Single and paired changes in an antibody Fv against a DUF4440 domain-containing protein

The starting design was an antibody Fv that straddled neighboring patches of a DUF4440 domain-containing protein, its heavy chain mainly over a helix and the following loop, its light chain against the strands. The structures were computed, and every verdict on binding is a prediction drawn from the modeled interface, not a measurement.

Target: MKELLVTYYKGFAQKANWEQTLDEDFVFIMNDGEPLLGKQAYVKMCRNFCKSYQTMRVNQTIIEGDNAFVLGNYDWILPDGSTQSGNVAEIWKAENGLLKELKIYFHK

Starting design: VH: QITLKESGPTLVKPTQTLTLTCTVSGFSLTDLDVHWIRQPPGKALEWLGVIWGNGDTDYNAAFMSRLTITKDNSKNQVVLTMNNMDPVDTATYYCARSLEIIPVPAYWGQGTLVTVSS VL: DIQMTQSPSSLSASVGDRVTITCKASQDIGQYVAWYQQKPGKAPKLLIYDASKLHTGVPDRFSGSGYGTDFTFTISSLQPEDIATYFCQQDRRIPRTFGQGTKLEIK

The predicted pose of the binder on its target:
Amino acid sequence: MKELLVTYYKGFAQKANWEQTLDEDFVFIMNDGEPLLGKQAYVKMCRNFCKSYQTMRVNQTIIEGDNAFVLGNYDWILPDGSTQSGNVAEIWKAENGLLKELKIYFHK
Amino acid sequence: QITLKESGPTLVKPTQTLTLTCTVSGFSLTDLDVHWIRQPPGKALEWLGVIWGNGDTDYNAAFMSRLTITKDNSKNQVVLTMNNMDPVDTATYYCARSLEIIPVPAYWGQGTLVTVSS
Amino acid sequence: DIQMTQSPSSLSASVGDRVTITCKASQDIGQYVAWYQQKPGKAPKLLIYDASKLHTGVPDRFSGSGYGTDFTFTISSLQPEDIATYFCQQDRRIPRTFGQGTKLEIK
């Protein structure tokens, strides 16, 4: 689990090599909303997000088996050029050596 | 061991284009970013830009009209190109790699002084 | 751009003294400040990141604190090899911006 998350977050910051950590049937859930199903849909969403975000910072990581909790902060560049910040809790599940599920919760 | 080394001309005439090369070792350019930062004599450091592992760039808006950062992953080289040099661009130019997850310049080259004068 | 204002601009102290340098950001940057040491003719050396975390290999006489806009860098017991200029840098927004520096000298 730890090595998967290091690869993911390092790759996410570098905009490369994070996608390979994801299972093909990856599931993304934001704020207990409707699941976004499949790795390709998640990668597409993240690539659009990466065009508009300036920094991501991991503040805390707790790992137990194939589950992890990550607390962090994201900063976005809005279309008008201003910056907006968001605190986030990220809940990961892994299966068969790949990241299988991410639930996120935004907190202002 | 992580190393970065800047190379290129030390004297450039006004209006000419500066090309500097950062040669890296101890890490892969496909994995980690490289920043360019300069320091005019006796002045604060100025961040110029970054090239990410995937090859995308972010530039300081003050320089972006004349600044290009490129790389060749197989040669372990990052290249700074700055057009239309002016005497105010006289500075020591550094390349630097961030910490792994945190985008803070941590491992710096020794720098190369570039003088812009007639 | 986020401006980083350091004080003092220069400082004289004796070996063994406690040295304090401050840095103020023009906007809230949370904990996202780094501190560098730069000796004449050398590249900056990262000492502290995320306001208070020591970079690998940095002596524990160096410390940092702060959150939001006001940050403090401290050398608990000044050593002769600590003669340098010290810079803060914010890493929350692009472009990254640096303080003007504090030149530290030994009396």

Numbering is sequential along each chain, not by an antibody scheme, and residues without a chain label are the target's. The heavy-chain loops gathered around Gln14 and Lys15. Light-chain Asp50 and Asp91 formed salt bridges with Arg57, as did light-chain Arg92 and Arg93 with Asp75. Each variant was made from, and ranked against, the best design so far, the incumbent.

Trial 1 changed heavy-chain Gly53 to Asp and heavy-chain Ile102 to Tyr. The glycine's backbone had hydrogen-bonded to Gln14, and the isoleucine had rested against Arg57. The predicted effect was strongly negative. No reliable pose emerged. Either larger side chain may have crowded the interface, but their effects could not be separated.

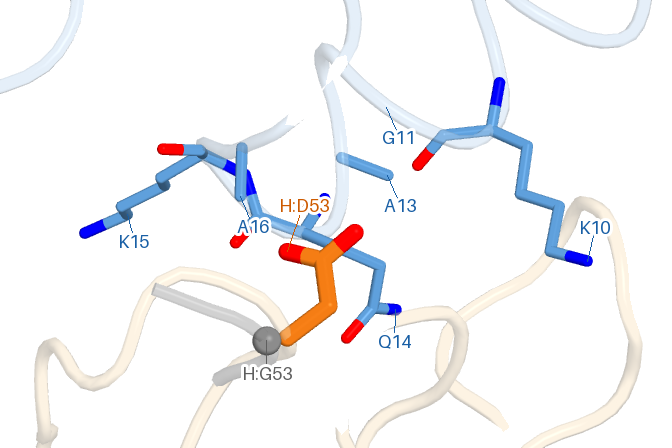
Heavy-chain Gly53 to Asp, laid onto the earlier pose near Gln14 and Lys15, with the old side chain gray, the new one orange and target residues blue. Each close-up shows one of several predicted models, with close polar atoms joined by dashes; some don't hold up in repeat predictions, and the text doesn't count them.

Trial 2 changed heavy-chain Leu32, which lay against Lys10, to Phe. The calculation heavily disfavored it. The Fv could not be placed with confidence, perhaps because the rigid ring did not fit the space leucine had occupied.

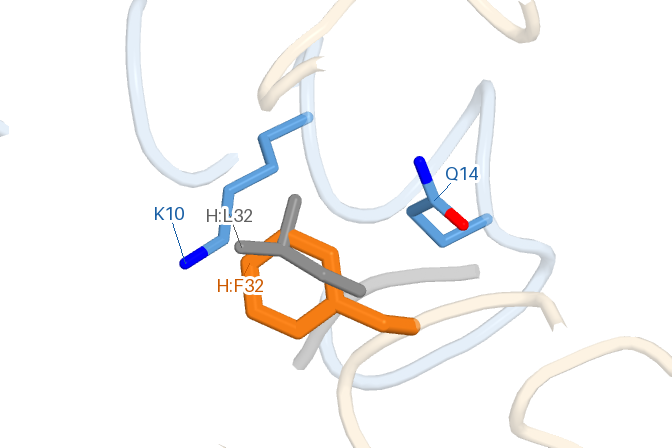
Heavy-chain Leu32 to Phe, with target Lys10 and Gln14.

In trial 3, light-chain Arg93 to Ser replaced a residue that paired with Asp75 and touched Thr83. This was predicted to be harmless but no help, so the incumbent stayed. Serine made no lasting contact, and heavy-chain Asp58 lost its salt bridge to Lys15. Light-chain Arg92 probably sufficed as a partner for Asp75.

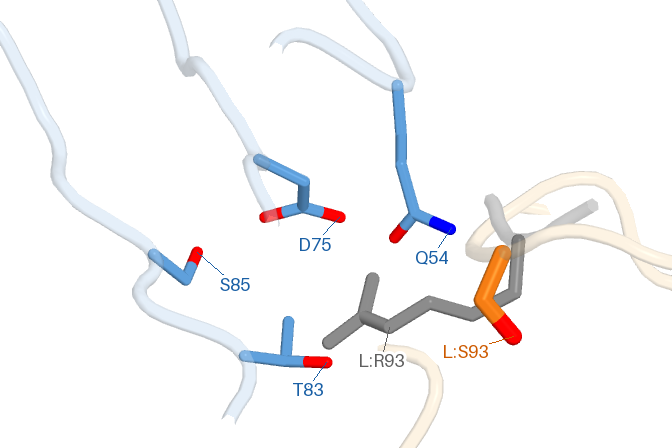
Light-chain Arg93 to Ser, with target Asp75, Thr83 and Ser85.

Trial 4 changed light-chain Arg96, which only grazed Thr55, to Gln. The variant was expected to be a much stronger binder and became the incumbent. Glutamine hydrogen-bonded to Tyr53, heavy-chain Trp52 also reached that tyrosine, and heavy-chain Glu100 engaged Lys10 and Gln14, although heavy-chain Gly53 lost part of its bonding to Gln14. A shorter, neutral side chain plausibly let both chains settle around Tyr53.

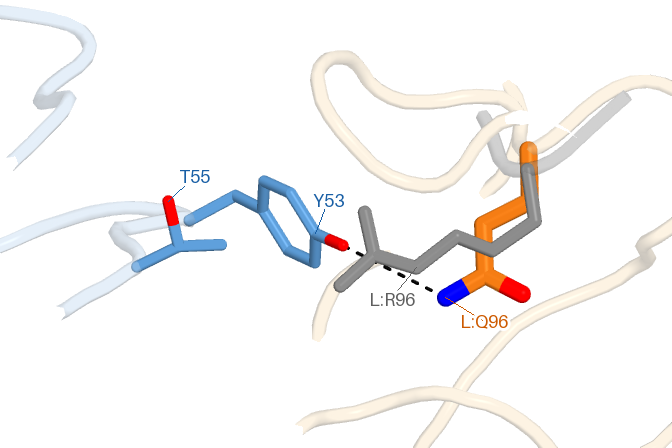
Light-chain Arg96 to Gln, with target Tyr53 and Thr55.

Trial 5 changed light-chain Asp50, a salt-bridge partner of Arg57, to Ile. It was predicted to be very harmful. The model gave no dependable pose, which suggests that Arg57 needed a charged or polar partner here, something a branched hydrocarbon could not supply.

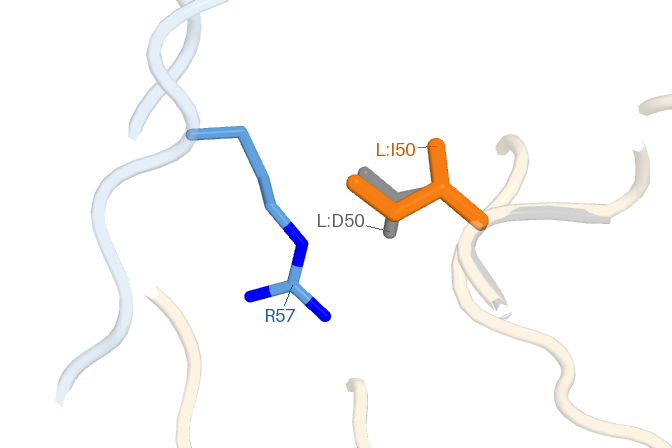
Light-chain Asp50 to Ile, laid onto the earlier pose beside target Arg57.

Trial 6 changed heavy-chain Leu32, by then resting against Gln14, to Ile. A far weaker binder was expected. The placement was again uncertain. Since both an isomer and an aromatic ring fared badly, leucine's particular shape seemed to matter more than hydrophobicity alone.

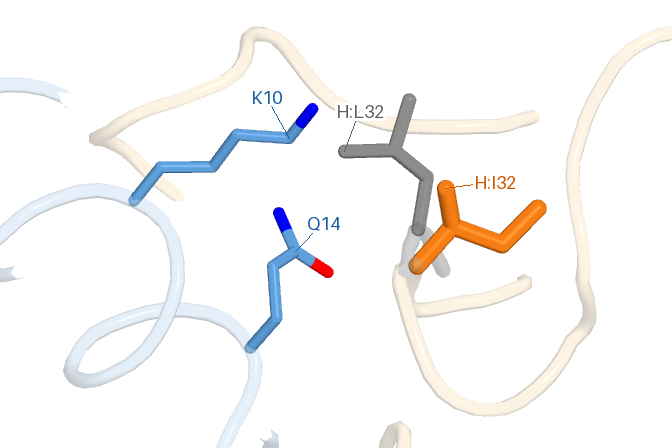
Heavy-chain Leu32 to Ile, with target Lys10 and Gln14.

Trial 7 combined heavy-chain Ile102 to Asp with light-chain Tyr32 to Arg. Both old residues had leaned on Arg57, and the tyrosine had also touched Thr55 and hydrogen-bonded to Asn73. The pair was strongly disfavored by the calculation. No trustworthy pose was found. Trading a ring for a positive charge beside Arg57 was a plausible cause, though the aspartate may also have contributed.

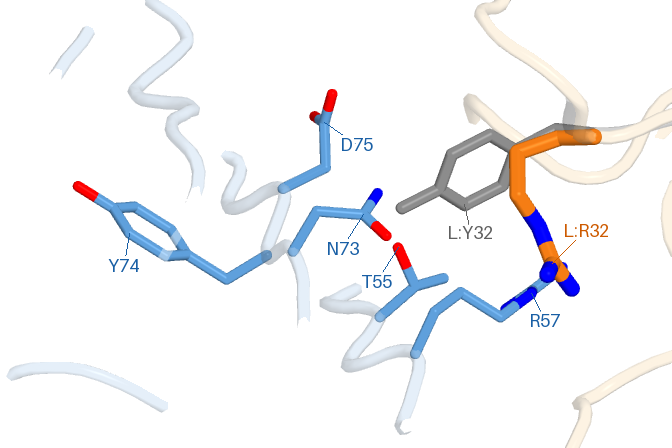
Light-chain Tyr32 to Arg, laid onto the earlier pose near target Thr55, Arg57 and Asn73.

Trial 8 changed heavy-chain Asp33 to Leu. The aspartate had sat against Gln14, hydrogen-bonding to it through both backbone and side chain. The predicted effect was neutral, and the change was not kept. Leucine retained the packing and backbone bond, while heavy-chain Ser98 and Leu99 gained hydrogen bonds to Gln14, possibly making up for the missing carboxylate.

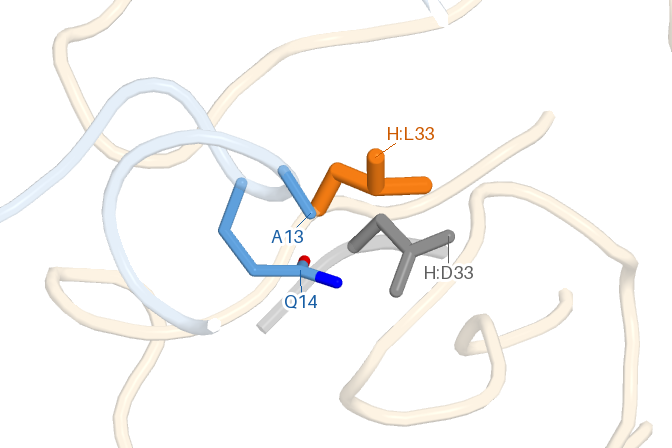
Heavy-chain Asp33 to Leu, with target Ala13 and Gln14.

Trial 9 changed only heavy-chain Ile102, the neighbor of Arg57, to Arg. The predicted effect was sharply negative. The Fv adopted a different pose, in which the new arginine hydrogen-bonded to the backbone of Leu37 and touched Ala41. A long, positive side chain next to Arg57 probably made the original arrangement unfavorable.

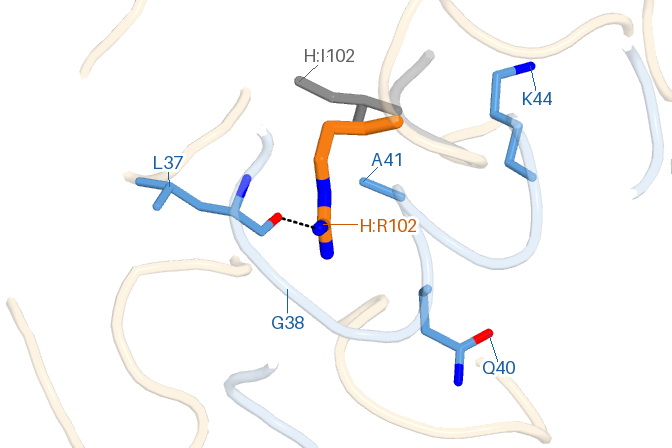
Heavy-chain Ile102 to Arg, with the old binder laid onto the new pose near target Leu37 and Ala41.

Trial 10 paired heavy-chain Ile102 to Thr with light-chain Gly30 to Asn. The isoleucine had contacted Arg57, while the glycine had no consistent partner. The calculation favored the pair, and both changes entered the incumbent. Threonine stayed against Arg57, and asparagine just brushed Asn73. Light-chain Gln31 switched its hydrogen bond from Asn59 to Asn73, and light-chain Tyr32 gained contact with Asp75. The benefit could have come from a small, neutral neighbor for Arg57, from the adjusted light-chain loop, or from both.

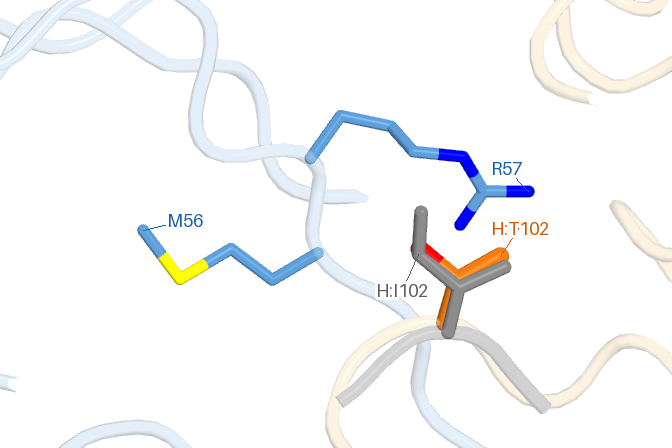
Heavy-chain Ile102 to Thr, with target Met56 and Arg57.

Trial 11 changed light-chain Gln96, hydrogen-bonded to Tyr53, to Phe. This variant was expected to be a weaker binder. The ring lay against Tyr53 but could not preserve the hydrogen bond, and light-chain Gln31 lost its bond to Asn73. New bonds from light-chain Lys53 to Val58 and Asn59 evidently did not compensate. With both arginine and phenylalanine ranked below glutamine, the site appeared to prefer a neutral, polar group.

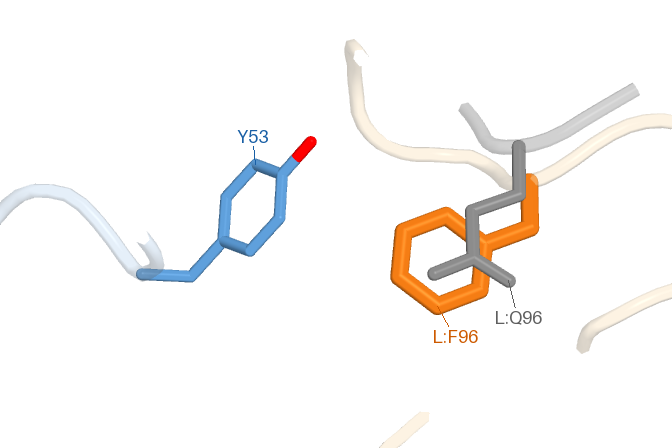
Light-chain Gln96 to Phe, with target Tyr53.

In trial 12, heavy-chain Trp52 to Phe altered a ring that spanned Gln14, Lys15 and Tyr53. The change was predicted to be harmful. Phenylalanine kept Gln14 and Lys15 but no longer reached Tyr53, amid mixed gains and losses elsewhere. The larger indole was probably better at bridging the target's helix and strand.

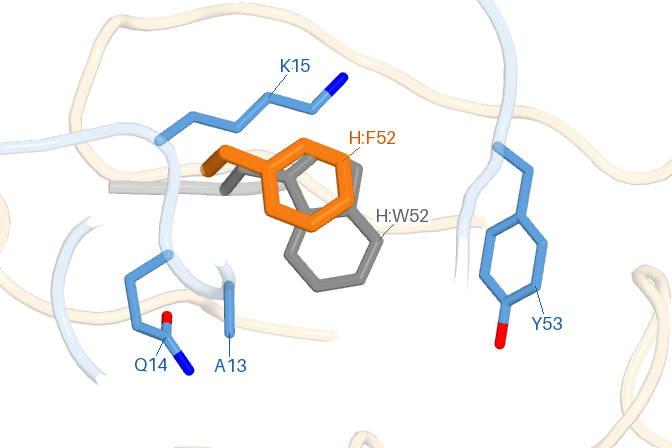
Heavy-chain Trp52 to Phe, with target Gln14, Lys15 and Tyr53.

Trial 13 changed heavy-chain Asp33, still holding Gln14 by backbone and side chain, to Ala. The predicted effect was positive, making this the incumbent. Alanine kept only the backbone bond. Heavy-chain Leu99 gained a backbone bond to Gln14, and Lys15 gained a backbone bond with heavy-chain Asn54 and a salt bridge with heavy-chain Asp56, while heavy-chain Thr30 and Asp31 released Asn17. Because leucine had also removed the charge without a predicted gain, albeit in an earlier incumbent, small size seemed to be the advantage.

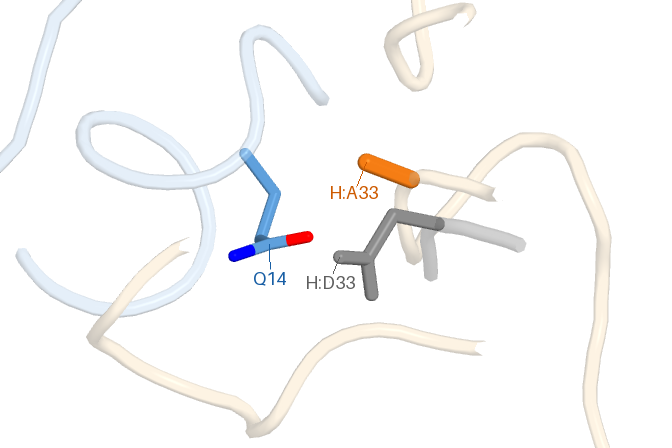
Heavy-chain Asp33 to Ala, with target Gln14.

Trial 14 combined heavy-chain Asp58 to Tyr with light-chain Ile94 to Ala. The aspartate had hydrogen-bonded to Ser52 and the backbone of Tyr53, and the isoleucine had touched Tyr53 and Ile77. The calculation was indifferent, so neither was carried forward. The new tyrosine covered Ser52, Tyr53 and Ile77 without those hydrogen bonds, while alanine touched only Tyr53. Added bulk on one chain may have offset its loss on the other.

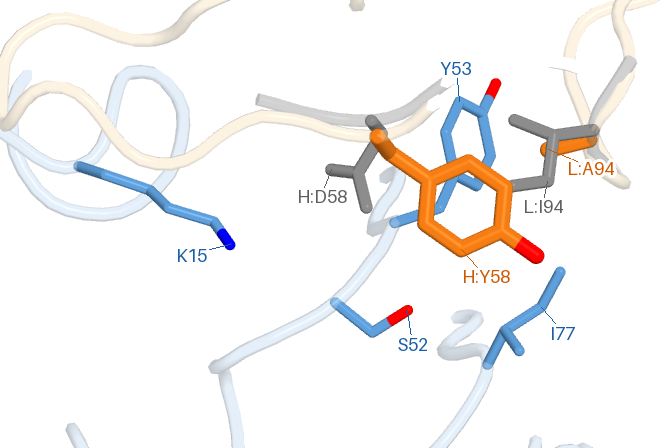
Heavy-chain Asp58 to Tyr and light-chain Ile94 to Ala, with target Ser52, Tyr53 and Ile77.

Trial 15 changed heavy-chain Glu100 to Asp. The glutamate had lain along Lys10 in a salt bridge, with its backbone bonded to Gln14. Predicted binding was about the same, and the incumbent stood. Aspartate lost the salt bridge but kept the packing and backbone bond, which suggests that the charge pair added little.

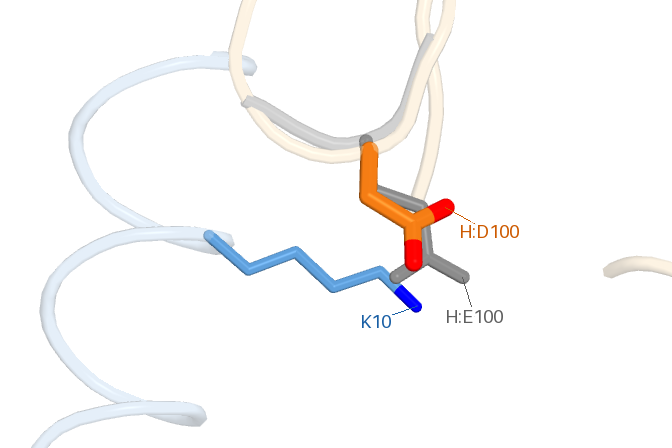
Heavy-chain Glu100 to Asp, with target Lys10.

Trial 16 changed light-chain Asp91 to Asn. The aspartate had made a backbone bond to Tyr53, a hydrogen bond to Thr55 and a salt bridge with Arg57. The change was predicted to be harmless, with no gain, and was not adopted. The similarly shaped amide preserved the hydrogen bonds without the salt bridge. Light-chain Asp50 probably supplied enough countercharge for Arg57.

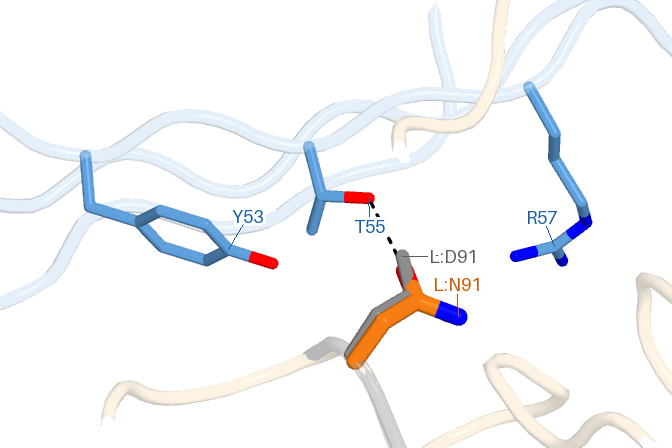
Light-chain Asp91 to Asn, with target Tyr53, Thr55 and Arg57.

Trial 17 changed light-chain Arg93, still paired with Asp75 and touching Thr83, to Asn. The variant was expected to bind about as well as the incumbent, which was retained. Asparagine merely skimmed Tyr53, Ile77 and Thr83. As with serine, the salt bridge from this position appeared dispensable.

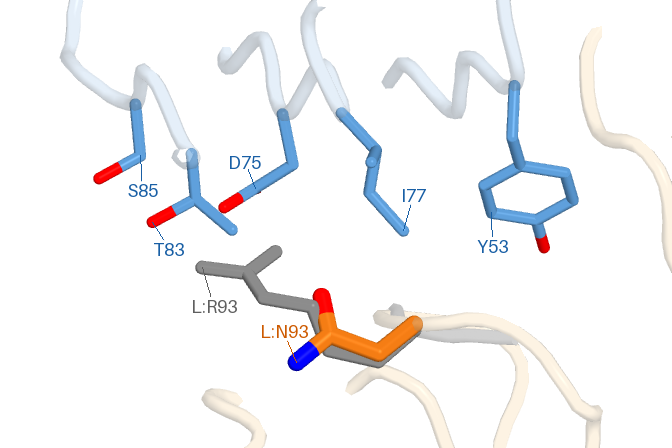
Light-chain Arg93 to Asn, with target Tyr53, Asp75, Ile77 and Thr83.

The top-ranked design was the variant from trial 13, carrying heavy-chain Asp33 to Ala, heavy-chain Ile102 to Thr, light-chain Gly30 to Asn and light-chain Arg96 to Gln. Its interface was modeled with confidence, and it was expected to be a much stronger binder than the start.

Final design: VH: QITLKESGPTLVKPTQTLTLTCTVSGFSLTDLAVHWIRQPPGKALEWLGVIWGNGDTDYNAAFMSRLTITKDNSKNQVVLTMNNMDPVDTATYYCARSLEITPVPAYWGQGTLVTVSS VL: DIQMTQSPSSLSASVGDRVTITCKASQDINQYVAWYQQKPGKAPKLLIYDASKLHTGVPDRFSGSGYGTDFTFTISSLQPEDIATYFCQQDRRIPQTFGQGTKLEIK

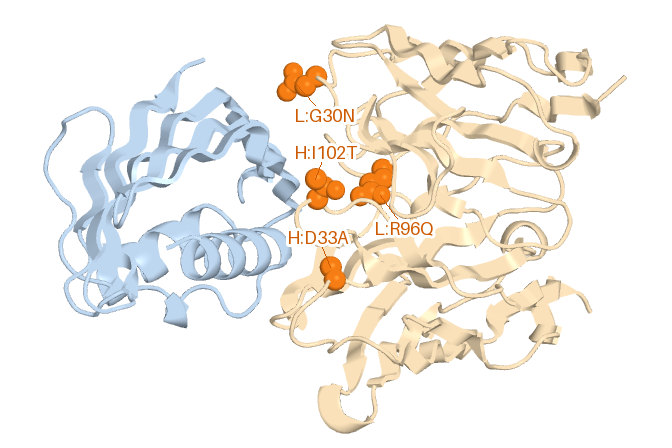
The whole final complex, with the target pale blue, the binder pale orange and the side chains that differ from the start as orange spheres.

Overall, the predictions favored a binder that held the target at Gln14, Tyr53 and Arg57. Around Gln14 they favored backbone hydrogen bonds, a small side chain at heavy-chain 33 and leucine at heavy-chain 32, with heavy-chain Gly53 retained. At Tyr53 they preferred the broad ring of heavy-chain Trp52 and a neutral amide at light-chain 96. Beside Arg57, the best arrangement had an acid at light-chain 50, tyrosine at light-chain 32 and a compact, uncharged residue at heavy-chain 102, although the evidence for that tyrosine, like that for the glycine, came only from paired changes.

The salt bridges from heavy-chain 100, light-chain 91 and light-chain 93 could each be given up individually at little predicted cost. What the predictions advised against was arginine at heavy-chain 102 or light-chain 96, a hydrophobic replacement at light-chain 50 or 96, a smaller ring at heavy-chain 52, and reshaping heavy-chain Leu32, even as conservatively as to isoleucine.